The target is a TraR/DksA family transcriptional regulator from Streptomyces.

Target sequence: MSVPAFRENRQLPAWADTVGPGWAALLEGLHRRLLELAPDYRIEVCERRLGGLRIWVAERFDADGEFDGHWMDAAARLTEAAERDSEQTCELCGRPGQPRFGGGRHGTWITALCDPCSADERRRSAPLPKAGEAGRLQGGPA

Starting binder sequence: NKLKEKIEIIKFLKPLNQDFPGNTVYFVFDQFPKAGDEEQRKKVDRILDELIPLMMEKLMRKMMRKMRWKRKR

Backbone model:
């Protein structure tokens, strides 16, 4: 498979690196179901937003060039289920999770995390204590 | 005051947008700030500024799909 064909395909595997690794199984399952509906389906948007996956499939048209509403309804049901599941799935490890306030510049991002991953994120975000003896003074610039 | 107005918008939109996954909406309601908690108020206010457009976008996409479906009839 060539890199250009992968990007032009615009199917869910091309988007795997844009979302959390804990949602990889959700994307794989959705991809397989969408292939059953149409082997050449395309994704318009696949992103992490507000503690969940947000996925829009591209519109499809039948042989007469008319909007394929049956396919769009079936695809929408699949993407909506995956979006619902993602809000209950830790985006880092894939265990059960829930929306939580995350980090970021403003402290207002929402991420879907399990308790252990949430605790790890808090530790990584806390200021690290400086190594050394208590009471050691830092020199000024010289 | 503006926060309460945004909350009322969400309460209006939620029943209309059954396709929107609800755990994020429930989380935001659970995080409603108490009186005097300015830090939490700012957090929720900023989240609502992103949540409302997302809910509107999902509703608009659903409506446009249904309208195009009816035109084939």
């Amino acid at each position: 498979m060539s890199v250009p064909a992968f990007r032009e395909n615009r199917q869910l595997p091309a988007w795997a690196d844009t979302v959390g690794p804990g949602w990889a199984a959700l994307l794989e399952g959705l991809h397989r179901r969408l292939l059953e509906l149409a082997p050449d389906y395309r994704i318009e948007v696949c992103e992490r937003r507000l503690g969940g996956l947000r996925i829009w499939v591209a519109e499809r048209f039948d042989a007469d060039g008319e909007f394929d509403g049956h396919w769009m309804d079936a695809a929408a049901r699949l993407t909506e289920a995956a979006e619902r599941d993602s809000e209950q799935t830790c985006e880092l490890c894939g265990r059960p999770g829930q929306p939580r306030f995350g980090g970021g510049r403003h402290g207002t991002w929402i991420t879907a995390l399990c308790d252990p991953c949430s605790a790890d994120e808090r530790r990584r975000s806390a200021p690290l204590p400086k190594a050394g003896e208590a009471g050691r003074l830092q020199g000024g610039p010289a | 005051n503006k926060l309460k107005e945004k909350i009322e918008i969400i309460k209006f939109l939620k029943p209309l947008n059954q396709d929107f996954p609800g755990n994020t909406v429930y989380f935001v309601f659970d995080q409603f700030p108490k009186a005097g908690d300015e830090e939490q108020r700012k957090k929720v206010d900023r989240i609502l500024d992103e949540l409302i457009p997302l809910m509107m976008e999902k509703l608009m996409r659903k409506m446009m799909r249904k309208m195009r479906w009816k035109r084939k009839r």

All structures and binding effects described here are model predictions and should not be taken as experimental findings.

## Trial 1

Q40F/W69Q scores about level with the starting binder, which remains the reference. Both swaps lie in binder helix 3. Position 40 only grazes target F101 with either side chain. W69 rests against target G69 and H70, whereas glutamine hydrogen-bonds to target D73 and the G69 backbone. These polar contacts may compensate for the lost ring.

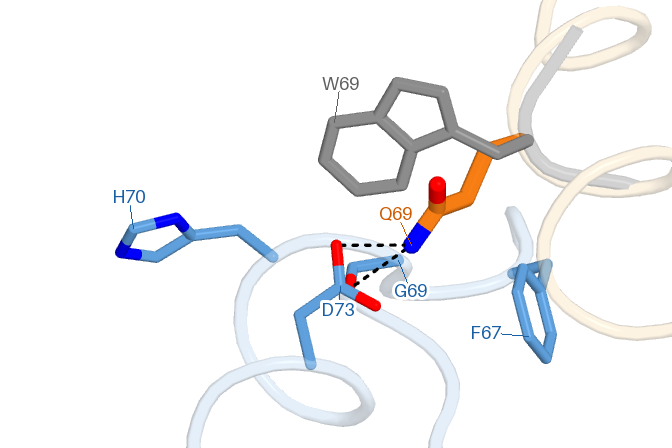
W69Q near target F67, G69, H70 and D73, with the old side chain gray, the new one orange and target residues blue. Each close-up shows one of several predicted models, with close polar atoms joined by dashes; the text counts only contacts that most of the models share.

## Trial 2

K58L/R61S/W69L is predicted to be severely damaging, and the model cannot place the binder reliably. In the reference, these helix 3 positions supply salt bridges from K58 to target E83 and from R61 to target E44, along with the W69 ring contact. Removing both positive charges opposite acidic partners is a plausible cause, though no swap is tested alone.

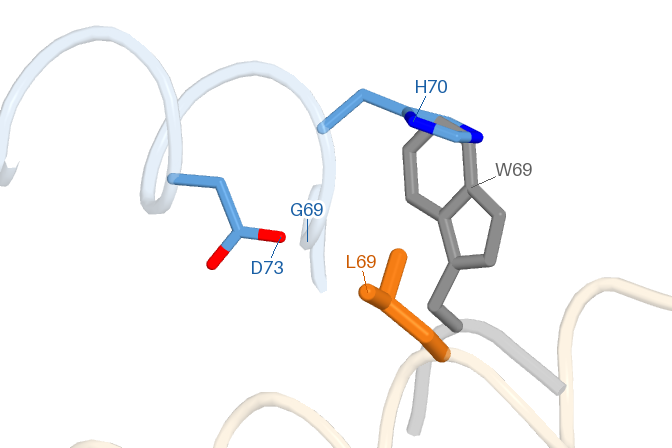
W69L with target G69, H70 and D73.

## Trial 3

R68K/K72N outperforms the reference in silico and replaces it. In helix 3, K68 keeps arginine's salt bridge to target E59 and its contact with target F67, and also lies against E59. In the binder's tail, N72 only brushes target E66 and F67, giving up lysine's salt bridge to target D62 and its hydrogen bond to the F67 backbone. Those tail interactions appear dispensable, but the contacts do not readily explain the gain.

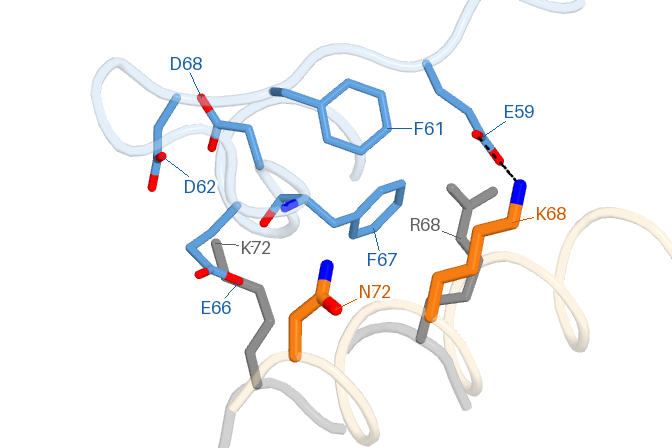
R68K and K72N with target E59, D62, E66 and F67.

## Trial 4

With F27L/Q31K, the modelled interface deteriorates sharply. F27, in binder helix 2, covers a largely nonpolar patch formed by target P99, R100, F101 and I110, of which leucine reaches only P99 and I110. K31 leaves target F101 and just skims Q98, and binder T24 loses its backbone hydrogen bond to target E87. Both swaps uncover F101, which may account for the drop.

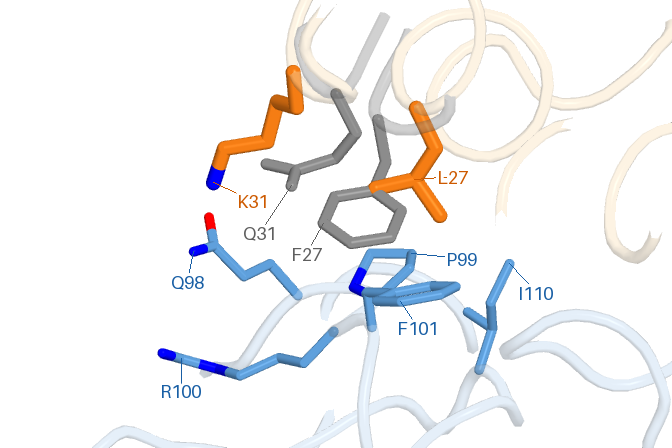
F27L and Q31K with target Q98, P99, R100, F101 and I110.

## Trial 5

P21M/F27L/L54F scores below the reference. In the binder loop before helix 2, M21 trades proline's contacts with target E83, R84 and E87 for target L50 and R54. L27 misses target I110, while F54 keeps the same partners as leucine. Elsewhere, binder K43 and L51 lose touch with target F101 and L50, respectively, and the salt bridge from binder R61 to target E44 breaks. The fit seems looser along helix 3.

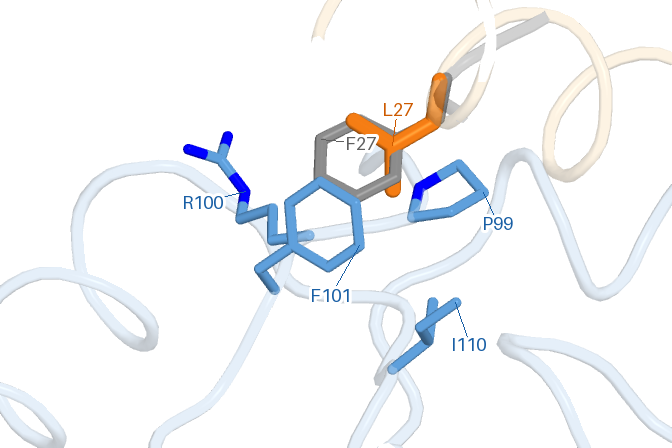
F27L with target P99, R100, F101 and I110.

## Trial 6

F27L/K43G/K62A underperforms in silico. Here L27 reaches all of phenylalanine's partners, although with a smaller side chain. G43 gives up lysine's contact with target F101, and glycine may also destabilize helix 3. Position 62 has no consistent partner before or after, while binder P21 loses contact with the target. Thinner coverage around F101 is one possible explanation.

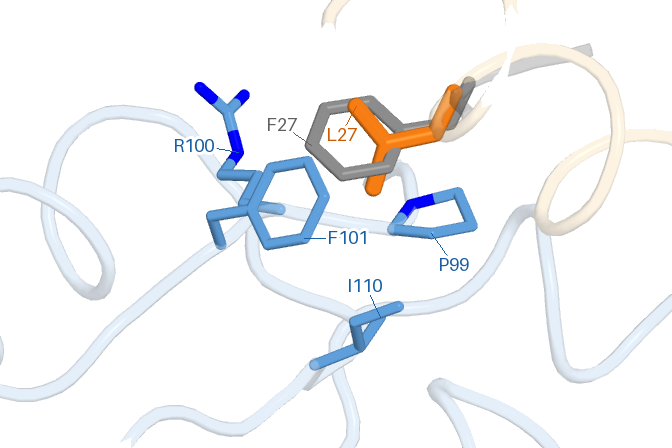
F27L against the target patch of P99, R100, F101 and I110.

## Trial 7

The modelled interface deteriorates with D19R/L54D/K58R. R19, in the binder loop, turns an unfavorable approach to target E80 into a salt bridge, but sits near the like charge of target R77. D54 forms salt bridges with target R49 and R54, yet puts a charge where leucine lay against target L50. R58 keeps the bridge to target E83, loses lysine's contacts with target W56 and the I55 backbone, and approaches target R54. Repulsion and the cost of burying charge may outweigh the new pairs.

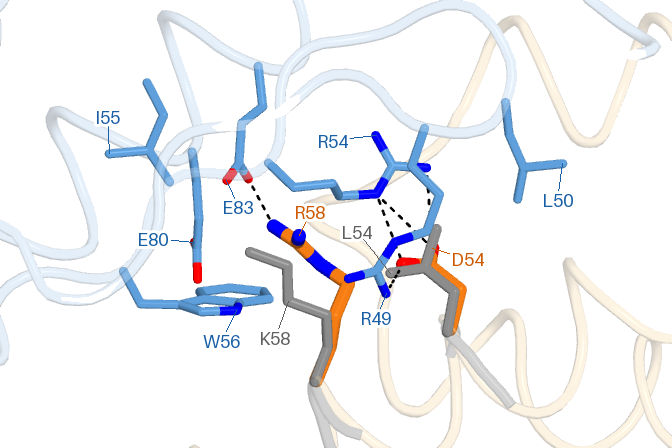
L54D and K58R with target R49, L50, R54, W56 and E83.

## Trial 8

K58G/N72I is predicted to be damaging. Glycine removes everything K58 offers: the salt bridge to target E83, packing against target W56 and a hydrogen bond to the target I55 backbone. I72 makes no lasting contact, and binder P21 again comes away from the target. Because N72 contributes little contact to begin with, the missing lysine in mid-helix is the likelier cause.

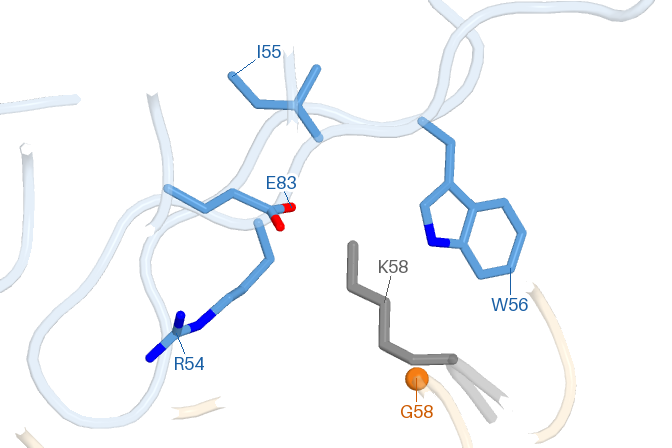
K58G with target R54, I55, W56 and E83.

## Trial 9

F27A/K68I scores far below the reference. Alanine makes only glancing contact with target P99 and F101, leaving most of the patch beneath F27 bare. I68 retains target F67 but cannot form a salt bridge with target E59. Binder K43 also leaves target F101, and binder R61 loses its bridge to target E44. A new hydrogen bond from binder T24 to target R54 apparently does not make up for these losses.

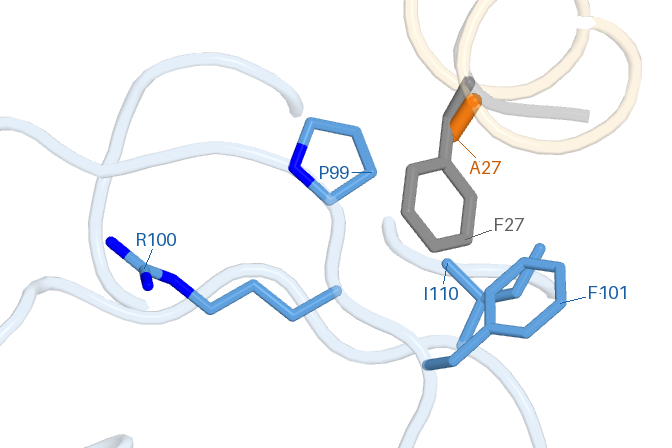
F27A with target P99, R100, F101 and I110.

## Trial 10

D19L/L51M underperforms by a wide margin in silico. L19 stays against target E80 without aspartate's like charge, and M51, in helix 3, still meets target L50. The visible loss is between binder P21 and target E83 and R84. These modest contact changes do not explain so large a decline.

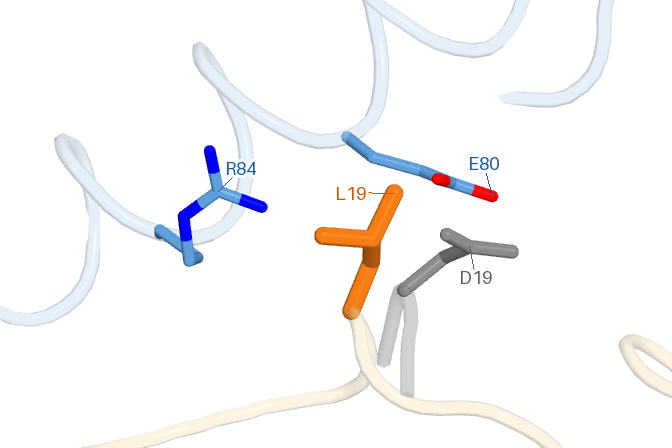
D19L with target E80 and R84.

## Trial 11

D19G/L51Q is predicted to be highly damaging, leaving no dependable model of the complex. Glycine removes the side chain beside target E80 and may loosen the binder loop. Glutamine puts a polar group where L51 meets the nonpolar target L50. Either could contribute, and since methionine at 51 also accompanies a large drop, polarity need not be the whole explanation.

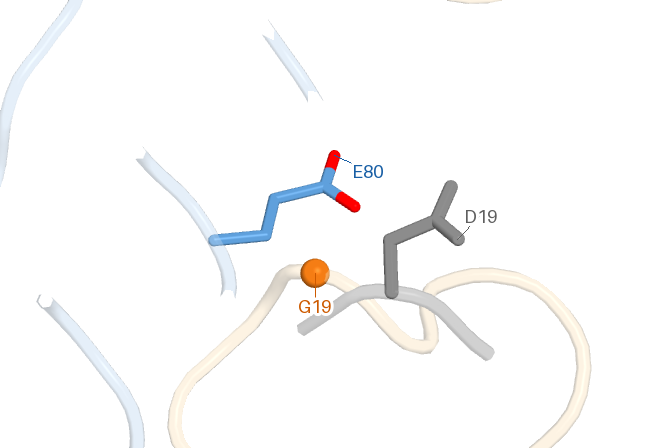
D19G with target E80.

## Trial 12

Q31Y/E57K scores below the reference. Y31 lies against target F101, as glutamine does. The charge reversal at 57, in helix 3, removes a salt bridge to target R49 and leaves lysine only skimming target V45. Binder L54 also loses R49, although binder K43 and R46 gain contact with target W109. The result suggests that an acid suits the neighborhood of R49 better than a base.

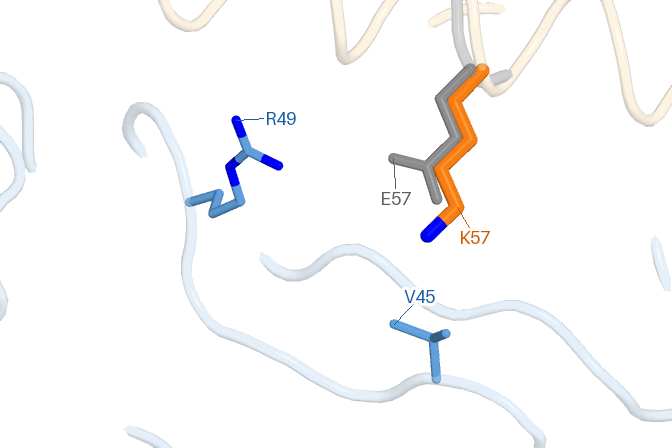
E57K with target V45 and R49.

## Trial 13

With E50D/R65P, the modelled interface deteriorates markedly. D50 preserves glutamate's contact with target L50. P65 abandons target F67 and M72, and binder W69, a turn further along, loses target H70 and D73. Proline cannot donate a backbone hydrogen bond and probably disturbs this end of helix 3. A new salt bridge from binder K62 to target E80 does not rescue the design.

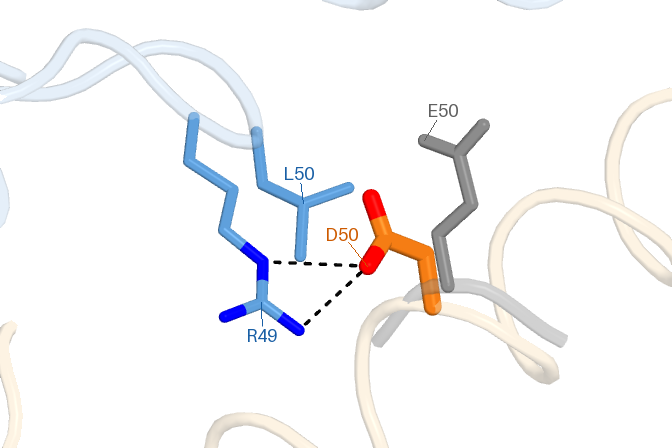
E50D with target R49 and L50.

## Trial 14

N23R/F27E/E50D falls far below the reference, and its predicted placement is unreliable. N23, in helix 2, normally hydrogen-bonds with target E87 and touches target P99, at a spot that arginine may crowd. E27 substitutes a charge for the ring covering the nonpolar patch, a probable mismatch. E50D again appears in a large decline, so it cannot be assumed harmless.

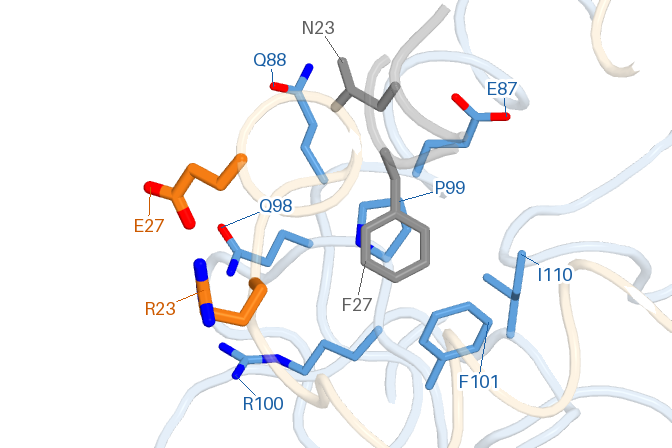
N23R and F27E laid onto the earlier design's pose, with target E87, P99, R100, F101 and I110.

## Trial 15

F27L/L51F/R61T is predicted to be strongly damaging. L27 now holds only target P99. F51 still meets target L50, and T61 keeps target W56 but loses the salt bridge to target E44. Binder P21, N23 and T24 also shed contacts around target E87 and P99. The bulkier F51 may shift the neighboring helix 2, but the three swaps cannot be separated.

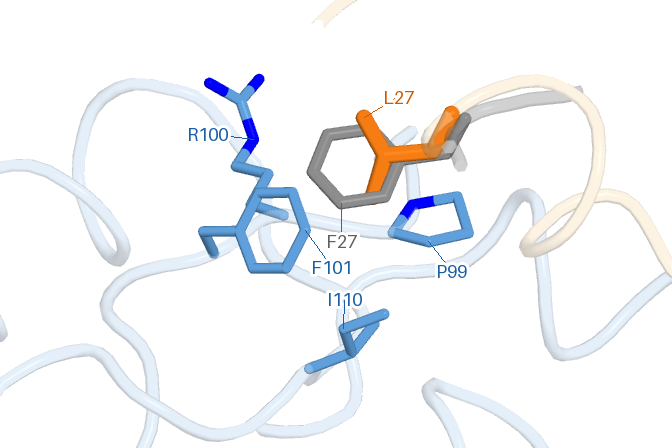
F27L beside target P99, R100, F101 and I110.

## Trial 16

P21M/N23G/R65W is predicted to be advantageous and becomes the reference. W65 keeps arginine's contacts with target F67 and M72 and extends to target D73 and A76, a largely nonpolar surface well suited to a broad ring. M21 moves onto target L50 and R54, as in trial 5. G23 retains a backbone hydrogen bond to target E87, although binder T24 loses its bonds to that residue.

Binder K58 and K62 gain salt bridges to target E80, and binder D19 no longer sits close to that like charge. Broader nonpolar packing and better charge pairing plausibly combine, but no single swap can be credited.

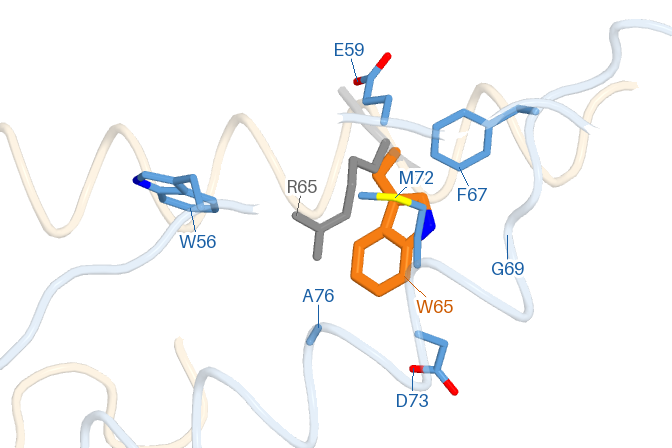
R65W with target F67, M72, D73 and A76.

## Trial 17

V28I/Q31N/I47V is predicted to be tolerated, with essentially no change, and the reference stays. In helix 2, I28 makes fuller contact with target I110, while the shorter N31 only grazes target F101. In helix 3, V47 keeps I110 but loses F101. The small gain and losses may cancel.

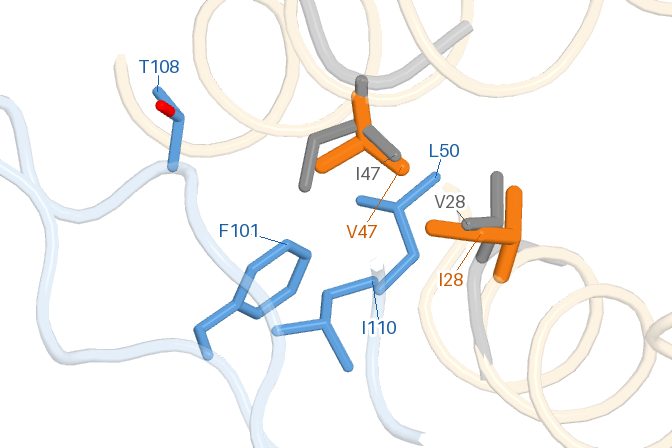
V28I and I47V with target L50, F101, T108 and I110.

## Final design

The best design is that of trial 16, which carries P21M/N23G/R65W/R68K/K72N. It scores far above the starting binder, and its interface is predicted with confidence.

Final binder sequence: NKLKEKIEIIKFLKPLNQDFMGGTVYFVFDQFPKAGDEEQRKKVDRILDELIPLMMEKLMRKMMWKMKWKRNR

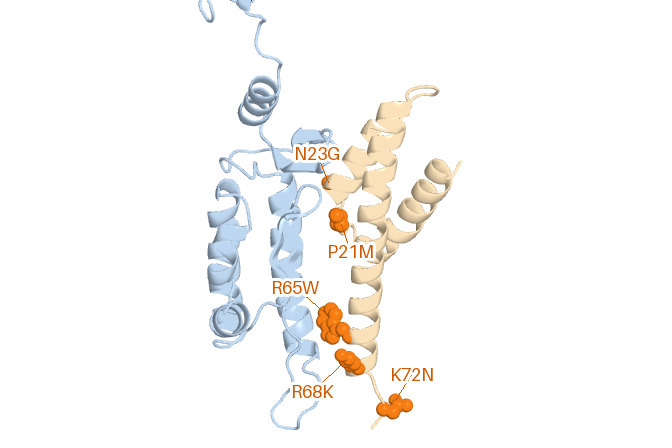
The final complex, with the target pale blue, the binder pale orange and side chains that differ from the start as orange spheres.

## What the target wants from a binder

The predictions favor nonpolar coverage of three target sites. The patch of P99, R100, F101 and I110 takes binder F27, flanked by Q31, K43 and I47. Every design that replaces F27 scores lower, though always with other swaps present. Target L50 is surrounded by binder M21, T24, E50, L51 and L54, with leucine the best-supported choice at 51 and 54. The surface around target F67, M72 and A76 accommodates a large aromatic at binder position 65, with neighboring W69 apparently open to glutamine.

Between and beside these sites, the predictions favor long, basic side chains facing the target's acids: binder K58 and K62 toward target E80, R61 toward E44, and K68 toward E59. At binder position 23, a backbone hydrogen bond to target E87 appears sufficient, and a salt bridge from position 72 is unnecessary.

The modelled outcomes argue against shrinking or charging F27, stripping the positive charge from binder positions 58, 61 or 68, placing lysine at 57 near target R49, and introducing proline or glycine within helix 3. Extra salt bridges alone do not ensure better predicted binding, particularly when they come with like-charge neighbors or displace nonpolar packing.